# Mutating a nanobody against a RelE/ParE family toxin

The target is a RelE/ParE family toxin from a type II toxin-antitoxin system of Weeksellaceae: MVEKIIWTTQAKNELFDILDYWKNRNKSTIYSQKLFQLIQNQINLIILFPEIGRKTNFEDVRVKIIKEYLLFYEVKDSNLYILTIKSSKQNPNKFRIK

The starting binder is a 122-residue nanobody: QVQLQESGGGLVQPGGSLRLSCSASGSSIKDYAMGWYRQALGKQRELVANILIDGEQVYIDSVKGRFTISRDNAKNMVYLQMNSLKPEDTAVYFCNAQKQLGILSSKVETYWGQGTQVTVSS

Folding the sequences together gives this model.
């Protein structure tokens, strides 16, 4: 059972950069709020079902797709680590996870 | 605070069906992800199914197509319809409520029922 959630500094910064990007691009917080809710919902799902994300090249690291973003995470010792959030638009190959 | 009470467990033959109910009190379940877990004798508790605040459903592979989770927020109820039951489904089944965390929250807030026994025996 996951008991704690731990964000890396990198992942926190990436989250805020993503939300700021959409707020500034759209001159509105509407999409940023929707994306925030989607990410929150997926983290809550990962807590309940840690194996829902696809395996990656790194042992124990999994990835979950959220819109055009890839959320990388690991569960160890009842802790959910949110490692990094990448944009698939920066690398089209990351959009298709195999 | 959420208090959960399961019902609907019992003895059933292989191939049979049961419907589990979970009654919630103390708070509305509308802000909670609701789930069913099971624990067979001598094994760890495992997720069976979960239904999220937005209605998205998640199942483990061994129950897909046989079990259906649902929620009724107005009645503060969660259900698990279990069809085509197998001896391997024998376990104590627990209702679970997980409060939706803020995105940067560091602690998980969860509530459990006391469990209901499901026995599938020929």
């Amino acid at each position: 059972m996951v008991e704690k959630i731990i964000w890396t500094t990198q992942a926190k910064n990436e989250l805020f950069d993503i939300l700021d990007y959409w707020k500034n691009r759209n001159k509105s917080t509407i999409y940023s709020q929707k994306l925030f809710q989607l990410i929150q919902n997926q983290i809550n799902l990962i807590i309940l079902f840690p194996e829902i994300g696809r395996k990656t090249n790194f042992e124990d690291v999994r990835v979950k797709i959220i819109k055009e973003y890839l959320l990388f995470y690991e569960v160890k010792d009842s802790n959910l680590y949110i490692l990094t959030i990448k944009s698939s638009k920066q690398n089209p190959n990351k959009f298709r996870i195999k | 605070q959420v208090q959960l009470q399961e019902s609907g467990g019992g003895l059933v033959q292989p191939g049979g069906s049961l419907r589990l109910s979970c009654s919630a009190s103390g708070s509305s379940i509308k802000d909670y992800a609701m789930g069913w877990y099971r624990q067979a004798l001598g094994k760890q508790r495992e997720l069976v199914a979960n239904i999220l605040i937005d209605g998205e459903q998640v199942y483990i592979d061994s129950v897909k197509g046989r079990f259906t989770i649902s929620r009724d927020n107005a009645k503060n109820m969660v259900y698990l319809q279990m069809n085509s039951l197998k001896p391997e489904d024998t376990a104590v089944y627990f209702c679970n409520a997980q409060k939706q965390l803020g995105i940067l929250s560091s602690k998980v807030e969860t509530y459990w029922g006391q469990g209901t026994q499901v026995t599938v025996s020929s």

Residues are numbered sequentially along each chain, not by an antibody scheme. The site includes the target's N-terminal segment and strand, from Met1 to Trp7, and helical surfaces around Phe16 and from Gln40 to Leu48. The binder's CDR3 loop pairs with the strand through backbone hydrogen bonds and reaches the helices, while CDR2 and the framework meet target Leu48 and Phe49.

All structures and binding effects here are computed and would need experimental confirmation. Each round mutates the running best, the strongest predicted binder so far.

## Round 1: arginine in place of Gln100

Gln100, in CDR3, hydrogen-bonds to target Asn41. Arginine here lowers predicted affinity, so the starting design stays. The variant cannot be placed reliably, leaving it unclear whether size or charge is responsible.

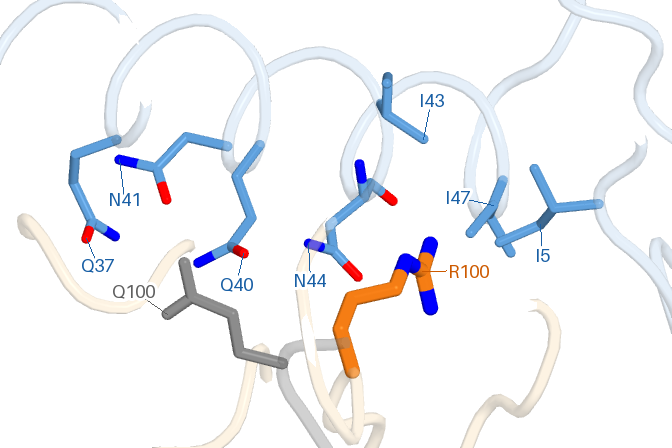
Arginine in place of Gln100, overlaid on the earlier pose near target Asn41 and Asn44, with the old side chain gray, the new one orange and target residues blue. The close-ups each come from a single predicted structure, whose polar contacts are dashed; only those that persist from model to model count as bonds in the text.

## Round 2: phenylalanine in place of Ile103, methionine in place of Ser106, leucine in place of Val108

Ile103 sits against target Trp7, Leu15 and Phe36, while Ser106 and Val108 pair with the target strand. With these mutations, the running best is expected to be roughly matched, and it stays. No dependable structure shows where the larger side chains go.

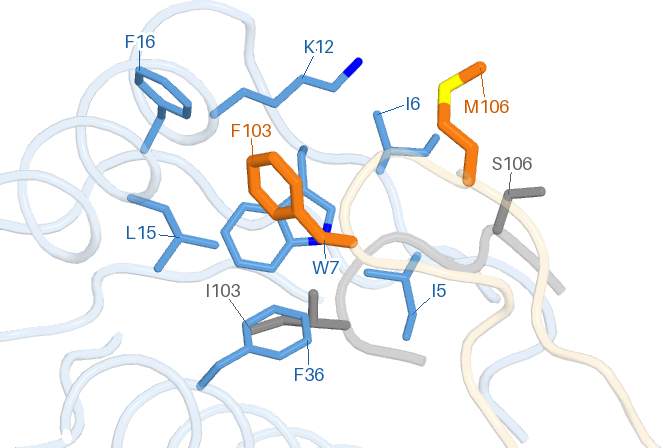
Phenylalanine in place of Ile103 and methionine in place of Ser106, near target Ile5, Trp7 and Phe36.

## Round 3: serine in place of Val58, phenylalanine in place of Asn96, tyrosine in place of Ile103

Val58 and Asn96 graze target Leu45 and Leu48 respectively, and Ile103 occupies the patch around target Trp7. This variant about equals the running best in predicted binding and is set aside. Its pose is uncertain, but position 103 again seems to tolerate a ring.

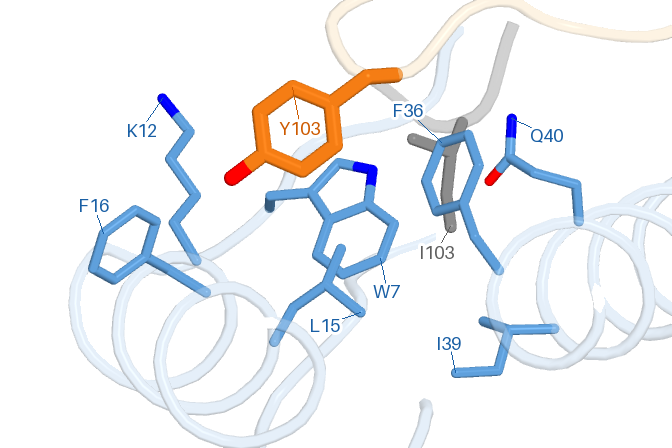
Tyrosine in place of Ile103, near target Trp7, Leu15 and Phe36.

## Round 4: threonine in place of Val58, methionine in place of Gln100, proline in place of Ile103

Val58 brushes target Leu45, Gln100 bonds to target Asn41, and Ile103's backbone bonds to target Trp7 and Gln40. Predicted binding deteriorates, and the mutations are dropped. No reliable pose emerges, though losing glutamine's amide and the backbone NH at 103 could cost hydrogen bonds.

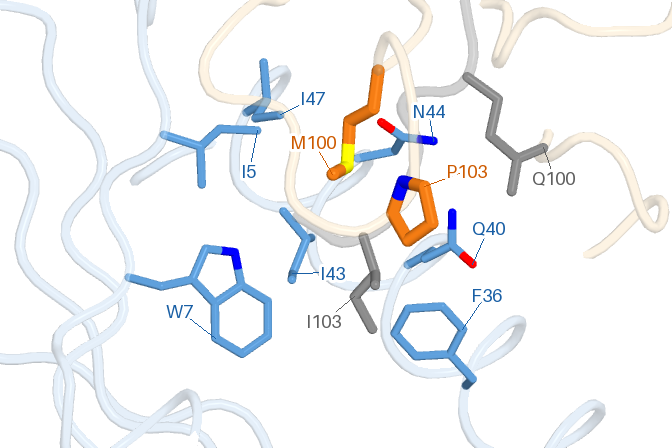
Proline in place of Ile103 and methionine in place of Gln100, near target Trp7, Gln40 and Asn44.

## Round 5: tryptophan in place of Asn50

Asn50, in CDR2, rests against target Leu48. Tryptophan reduces computed affinity, so asparagine stays. The bulky ring may not fit, but the modelled complex is too uncertain to tell.

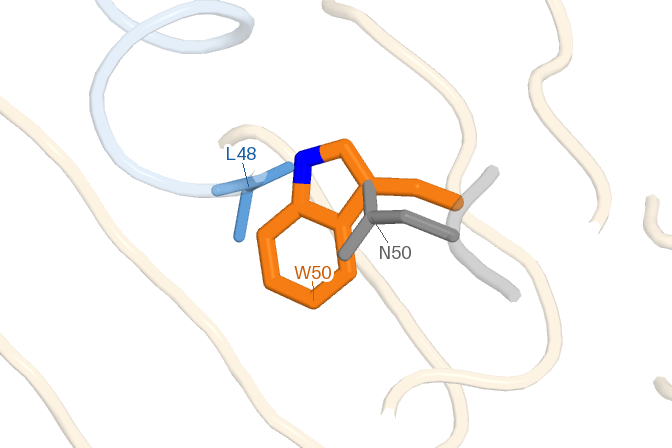
Tryptophan in place of Asn50, beside target Leu48.

## Round 6: glutamine in place of Glu56, phenylalanine in place of Leu104, leucine in place of Val108

Glu56 has no lasting contact, Leu104 touches target Trp7 and Phe16, and Val108 lies against target Val2, Glu3, Ile5 and Ile47. With these changes, the running best is predicted to be outperformed, and all three are carried forward.

Phe104 adds target Lys12 and Leu15, Leu108 keeps valine's contacts, and Gln56 skims target Leu45. Binder Leu47 and Val58 gain target Leu48, while Gln98 loses packing and Leu101 a backbone bond. Fuller hydrophobic packing may explain the gain, though no single mutation can be credited.

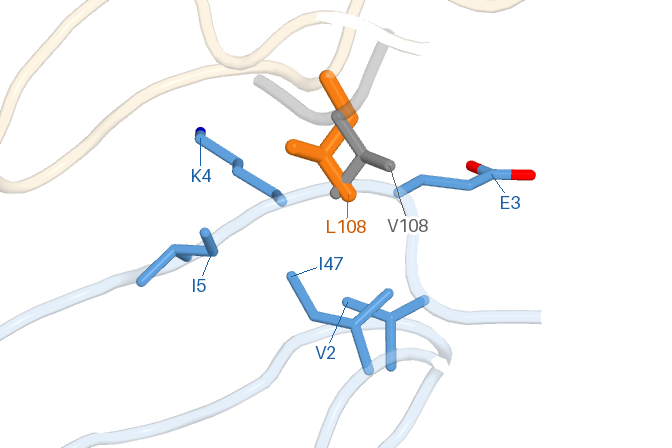
Leucine in place of Val108, near target Glu3, Ile5 and Ile47.

## Round 7: leucine in place of both Val58 and Tyr59, aspartate in place of Ile103

Val58 now contacts target Leu48 and Phe49, Tyr59 grazes that same Phe49, and Ile103 meets target Phe36. This variant underperforms the running best in modelled binding and is dropped.

Leu58 meets target Leu45 and Phe49, Leu59 has no stable partner, and Asp103 only brushes target Gln40. A charge beside a hydrophobic patch plausibly outweighs a new bond from Ser105 to target Trp7.

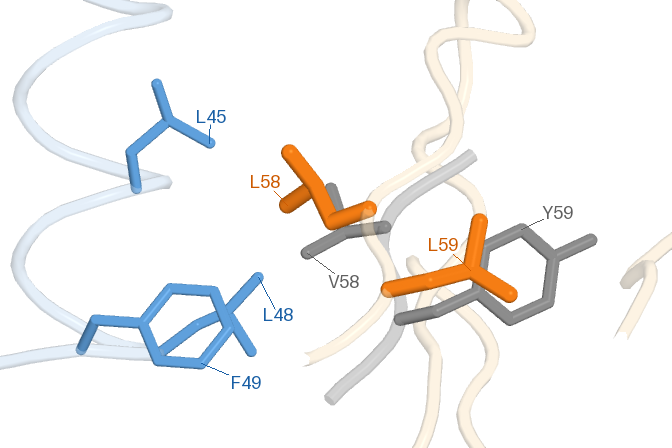
Leucine in place of Val58 and Tyr59, near target Leu45, Leu48 and Phe49.

## Round 8: valine in place of Gln98, tryptophan in place of Phe104, glutamate in place of Lys107

Gln98 and Lys107 lightly touch the target's N-terminal segment, while Phe104 nestles among target Trp7, Lys12, Leu15 and Phe16. Binding is expected to weaken, so nothing is kept. Tryptophan may be too large, but there is no trustworthy pose to check.

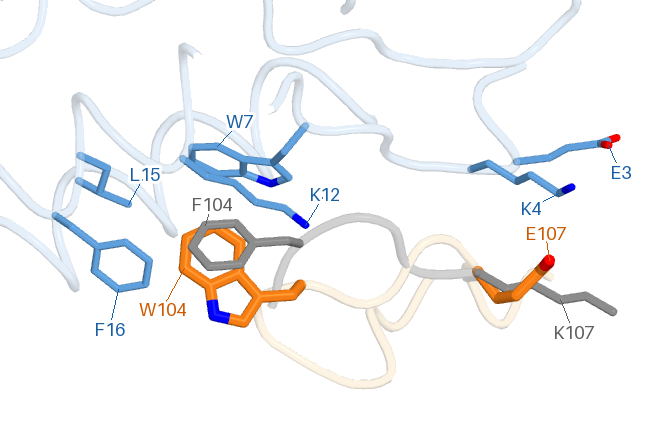
Tryptophan in place of Phe104 and glutamate in place of Lys107, near target Lys4, Trp7 and Phe16.

## Round 9: glutamate in place of Gln56, arginine in place of Ser105, threonine in place of Ser106

Gln56 skims target Leu45. Ser105 grazes target Ile5, whose backbone pairs with Ser106. Together these mutations sharply lower predicted affinity and are discarded. Bulkier residues might disturb the strand pairing, although the variant's placement is unresolved.

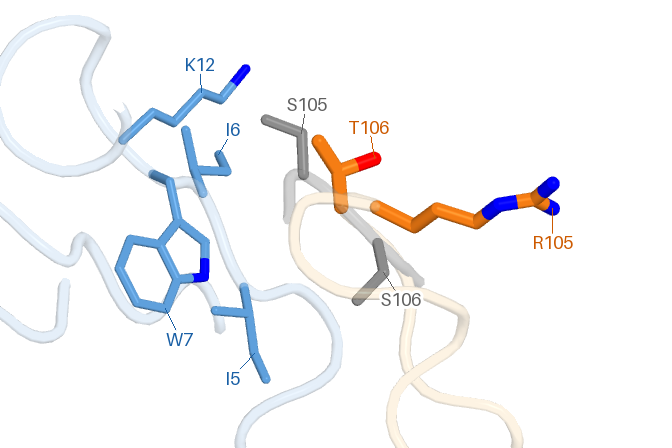
Threonine in place of Ser106 and arginine in place of Ser105, near target Ile5, Ile6 and Trp7.

## Round 10: tryptophan in place of Gln56, methionine in place of Phe104, asparagine in place of Leu108

Gln56 sits at the edge of target Leu45, Phe104 fills the patch around target Trp7, and Leu108 covers target Ile5 and Ile47. Against this variant, the running best remains by far the better predicted binder. No clear pose emerges, but polar asparagine seems ill suited to those isoleucines.

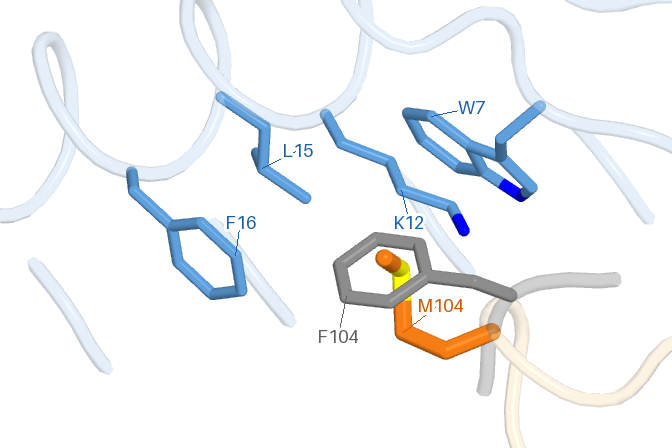
Methionine in place of Phe104, near target Trp7, Leu15 and Phe16.

## Round 11: aspartate in place of Asn50

Asn50 still rests on target Leu48. The aspartate variant falls short of the running best in computed binding and is dropped.

Asp50 keeps that contact and binder Leu52 gains target Leu45, but Val58 loses target Leu48, and Leu108 loses its backbone bond to target Glu3. Since the shape hardly changes, charge beside a leucine is the likely cost.

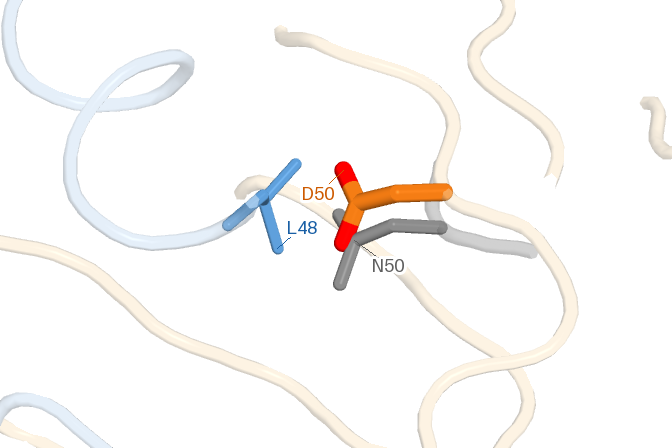
Aspartate in place of Asn50, beside target Leu48.

## Round 12: proline in place of Leu101

Leu101, in CDR3, has no consistent target contact at this stage. With proline, predicted binding improves greatly, and this variant becomes the running best.

Pro101 settles against target Ile5. Neighbouring Gln100 gains packing against target Gln40 and Ile43 and a hydrogen bond to the Gln40 backbone, although Phe104 loses target Trp7 and Leu15. Proline restricts backbone rotation, so it may hold the loop in a shape that seats Gln100 against the helix.

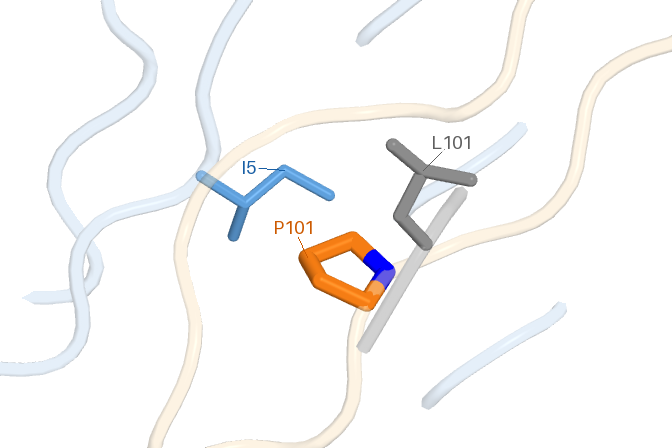
Proline in place of Leu101, beside target Ile5.

## Round 13: arginine in place of Gln100, tyrosine in place of Ile103, phenylalanine in place of Ser105

Gln100 bonds to target Gln40 and Asn44, Ile103 contacts target Trp7, Leu15, Phe16 and Phe36, and Ser105 grazes target Ile5. These mutations lower modelled affinity and are not kept.

Arg100 still bonds to both partners, Tyr103 lies against target Phe36 and Gln40, and Phe105 reaches target Ile6. However, Arg100 lacks the contact with target Ile43 and Pro101 leaves target Ile5, suggesting a less well seated loop.

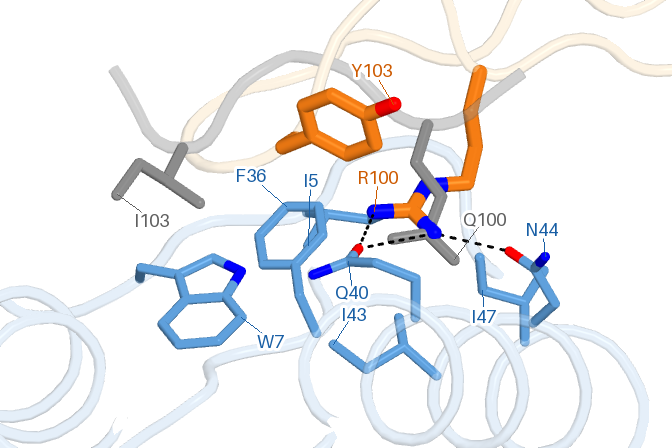
Arginine in place of Gln100 and tyrosine in place of Ile103, near target Trp7, Gln40 and Asn44.

## Round 14: glutamate in place of Lys107

Lys107 lightly touches target Glu3 and Lys4. With the charge reversed, the running best is about matched in predicted binding, so lysine stays. Glu107 forms a salt bridge with target Lys4, but the cost of shedding water may cancel the attraction.

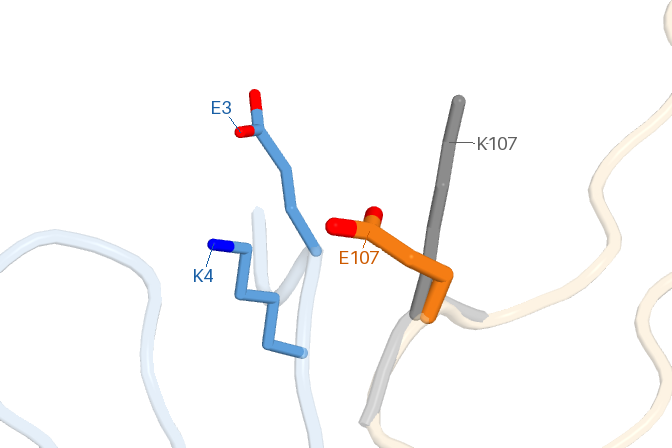
Glutamate in place of Lys107, near target Glu3 and Lys4.

## Round 15: serine in place of Ala33

Ala33, in CDR1, just reaches target Asn44. The serine variant is level with the running best in computed binding and is not adopted. Its contact is equally faint, so the hydroxyl apparently adds little.

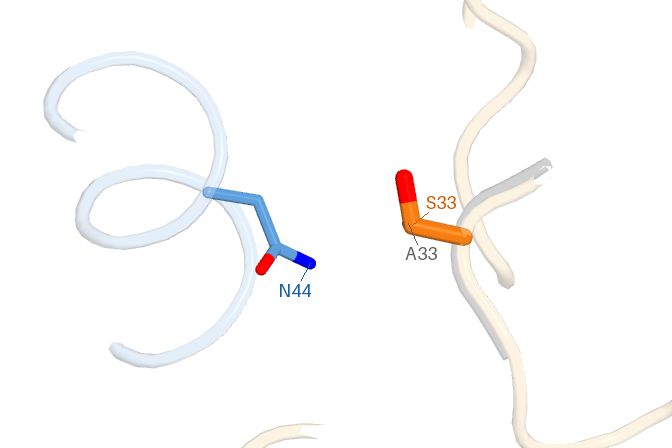
Serine in place of Ala33, near target Asn44.

## Round 16: serine in place of Ala33, proline in place of Ile53, serine in place of Asp54

Ala33 and Ile53 graze target Asn44 and Gln37 respectively, and Asp54 hydrogen-bonds to target Asn41. Predicted binding improves, and all three mutations are carried forward.

Ser33 and Pro53 brush target Asn44, and Ser54 keeps the hydrogen bond. Gln56 now also bonds to target Asn41 and rests against target Leu45. Since Ser33 alone changes little, the two CDR2 mutations probably help, perhaps by repositioning their loop.

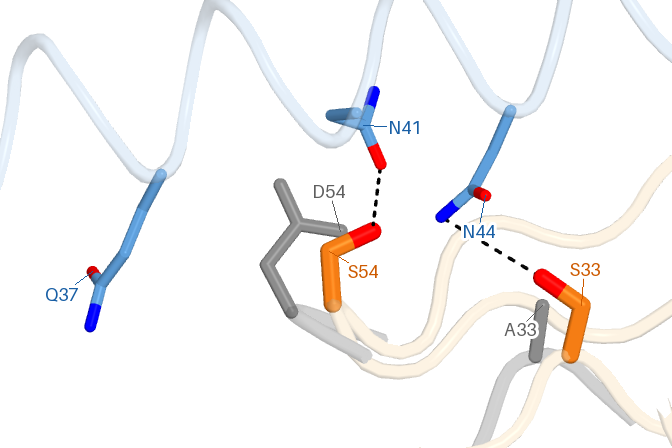
Serine in place of Asp54 and Ala33, near target Gln37, Asn41 and Asn44.

## Round 17: leucine in place of Val58, methionine in place of Gln98, glutamine in place of Ser105

Val58 contacts target Phe49, Gln98 skims target Met1, Val2 and Ile47, and Ser105 grazes target Ile5. The combination greatly reduces predicted affinity and is dropped.

Leu58 gains target Leu45 as Gln56 loses it, Met98 meets target Ile47, and Gln105 remains peripheral. Leu58 may displace Gln56, but the contacts do not explain so large a loss.

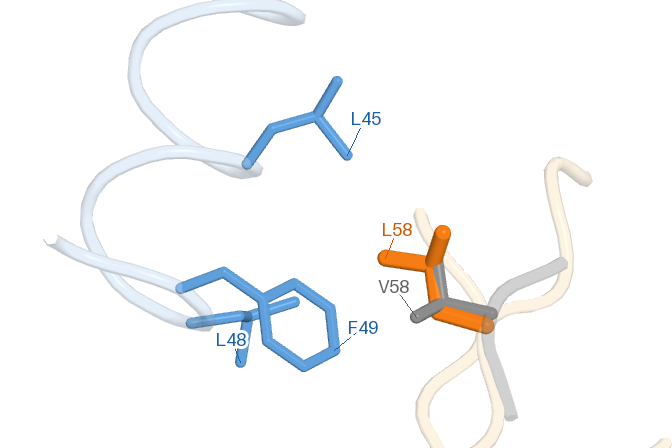
Leucine in place of Val58, near target Leu45, Leu48 and Phe49.

## Round 18: asparagine in place of Ser54, arginine in place of Lys107, tyrosine in place of Leu108

Ser54 bonds to target Asn41, Lys107 brushes the target strand, and Leu108 pairs with the backbone of target Glu3. Against this variant, the running best is expected to bind far better, and it stays.

Asn54 keeps its bond and Arg107 finds no lasting partner. Tyr108 retains target Ile5 and Ile47 but loses Glu3, and Gln100 loses target Gln40 and Ile43. The larger ring may shift CDR3, at a cost that added packing by Ile103 and Phe104 cannot repay.

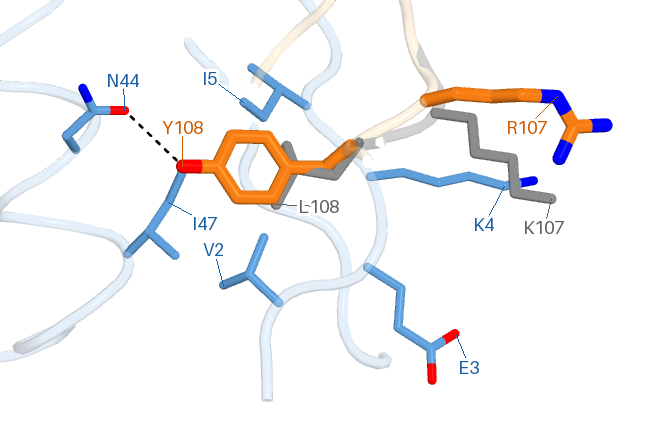
Tyrosine in place of Leu108 and arginine in place of Lys107, near target Glu3, Ile5 and Ile47.

## Round 19: glutamate in place of Gln56, isoleucine in place of Gln98, proline in place of Ser106

Gln56 engages target Asn41 and Leu45, Gln98 skims target Ile47, and Ser106 pairs with target Ile5. This variant roughly matches the running best in modelled binding and is set aside.

The contacts hardly change, which probably explains the tie. Proline has no backbone NH, so Pro106 presumably keeps the strand bond through its carbonyl.

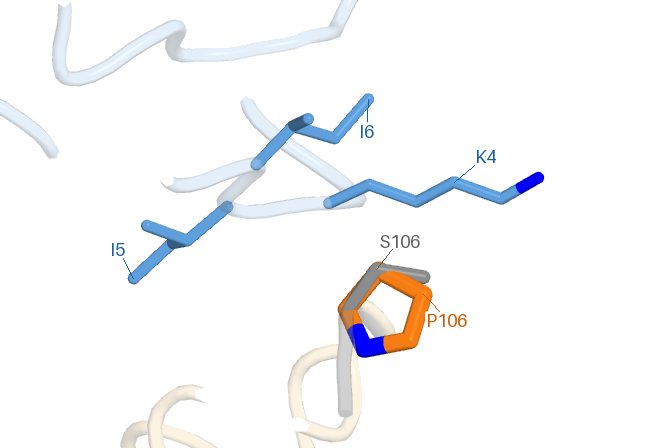
Proline in place of Ser106, near target Lys4, Ile5 and Ile6.

## The final design

The overall best comes from round 16: QVQLQESGGGLVQPGGSLRLSCSASGSSIKDYSMGWYRQALGKQRELVANILPSGQQVYIDSVKGRFTISRDNAKNMVYLQMNSLKPEDTAVYFCNAQKQPGIFSSKLETYWGQGTQVTVSS

It carries Ser33, Pro53, Ser54, Gln56, Pro101, Phe104 and Leu108. It is predicted to bind far better than the start, with a confidently modelled interface.

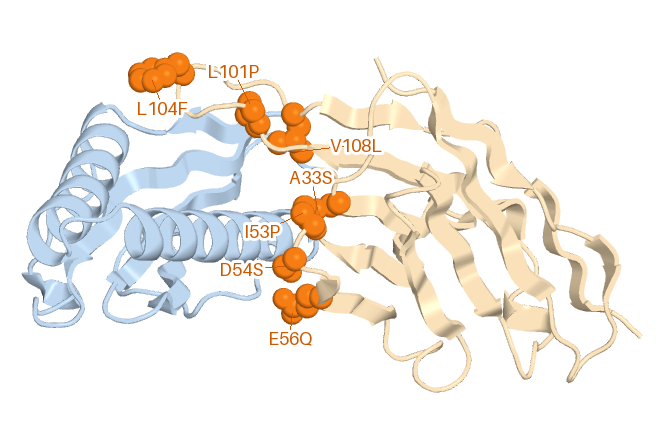
The final complex, with the target pale blue, the binder pale orange and side chains that differ from the start as orange spheres.

## What this target wants from a binder

The predictions favor a CDR3 that pairs with the target strand while resting against the adjacent helix. Binder positions 106 and 108 supply backbone bonds to target Ile5 and Glu3, and a medium aliphatic side chain at 108 covers target Ile5 and Ile47. Proline at 101 is the clearest single gain, alongside a glutamine at 100 that bonds to target Gln40 and Asn44. Hydrophobic residues at 103 and 104 suit the patch of target Trp7, Leu15 and Phe16.

In CDR2, they favor hydrogen-bonding side chains at 54 and 56 for target Asn41, and compact, uncharged ones at 50 and 58 for target Leu48 and Phe49. Binder Leu47 and Leu52 extend that packing, while Tyr37 and Trp112 meet target Met1.

The predictions disfavor tryptophan or aspartate at 50 and arginine at 100. Less certainly, since these come only in combinations, they also disfavor leucine at 58, aspartate or proline at 103, large residues at 105, and asparagine or tyrosine at 108.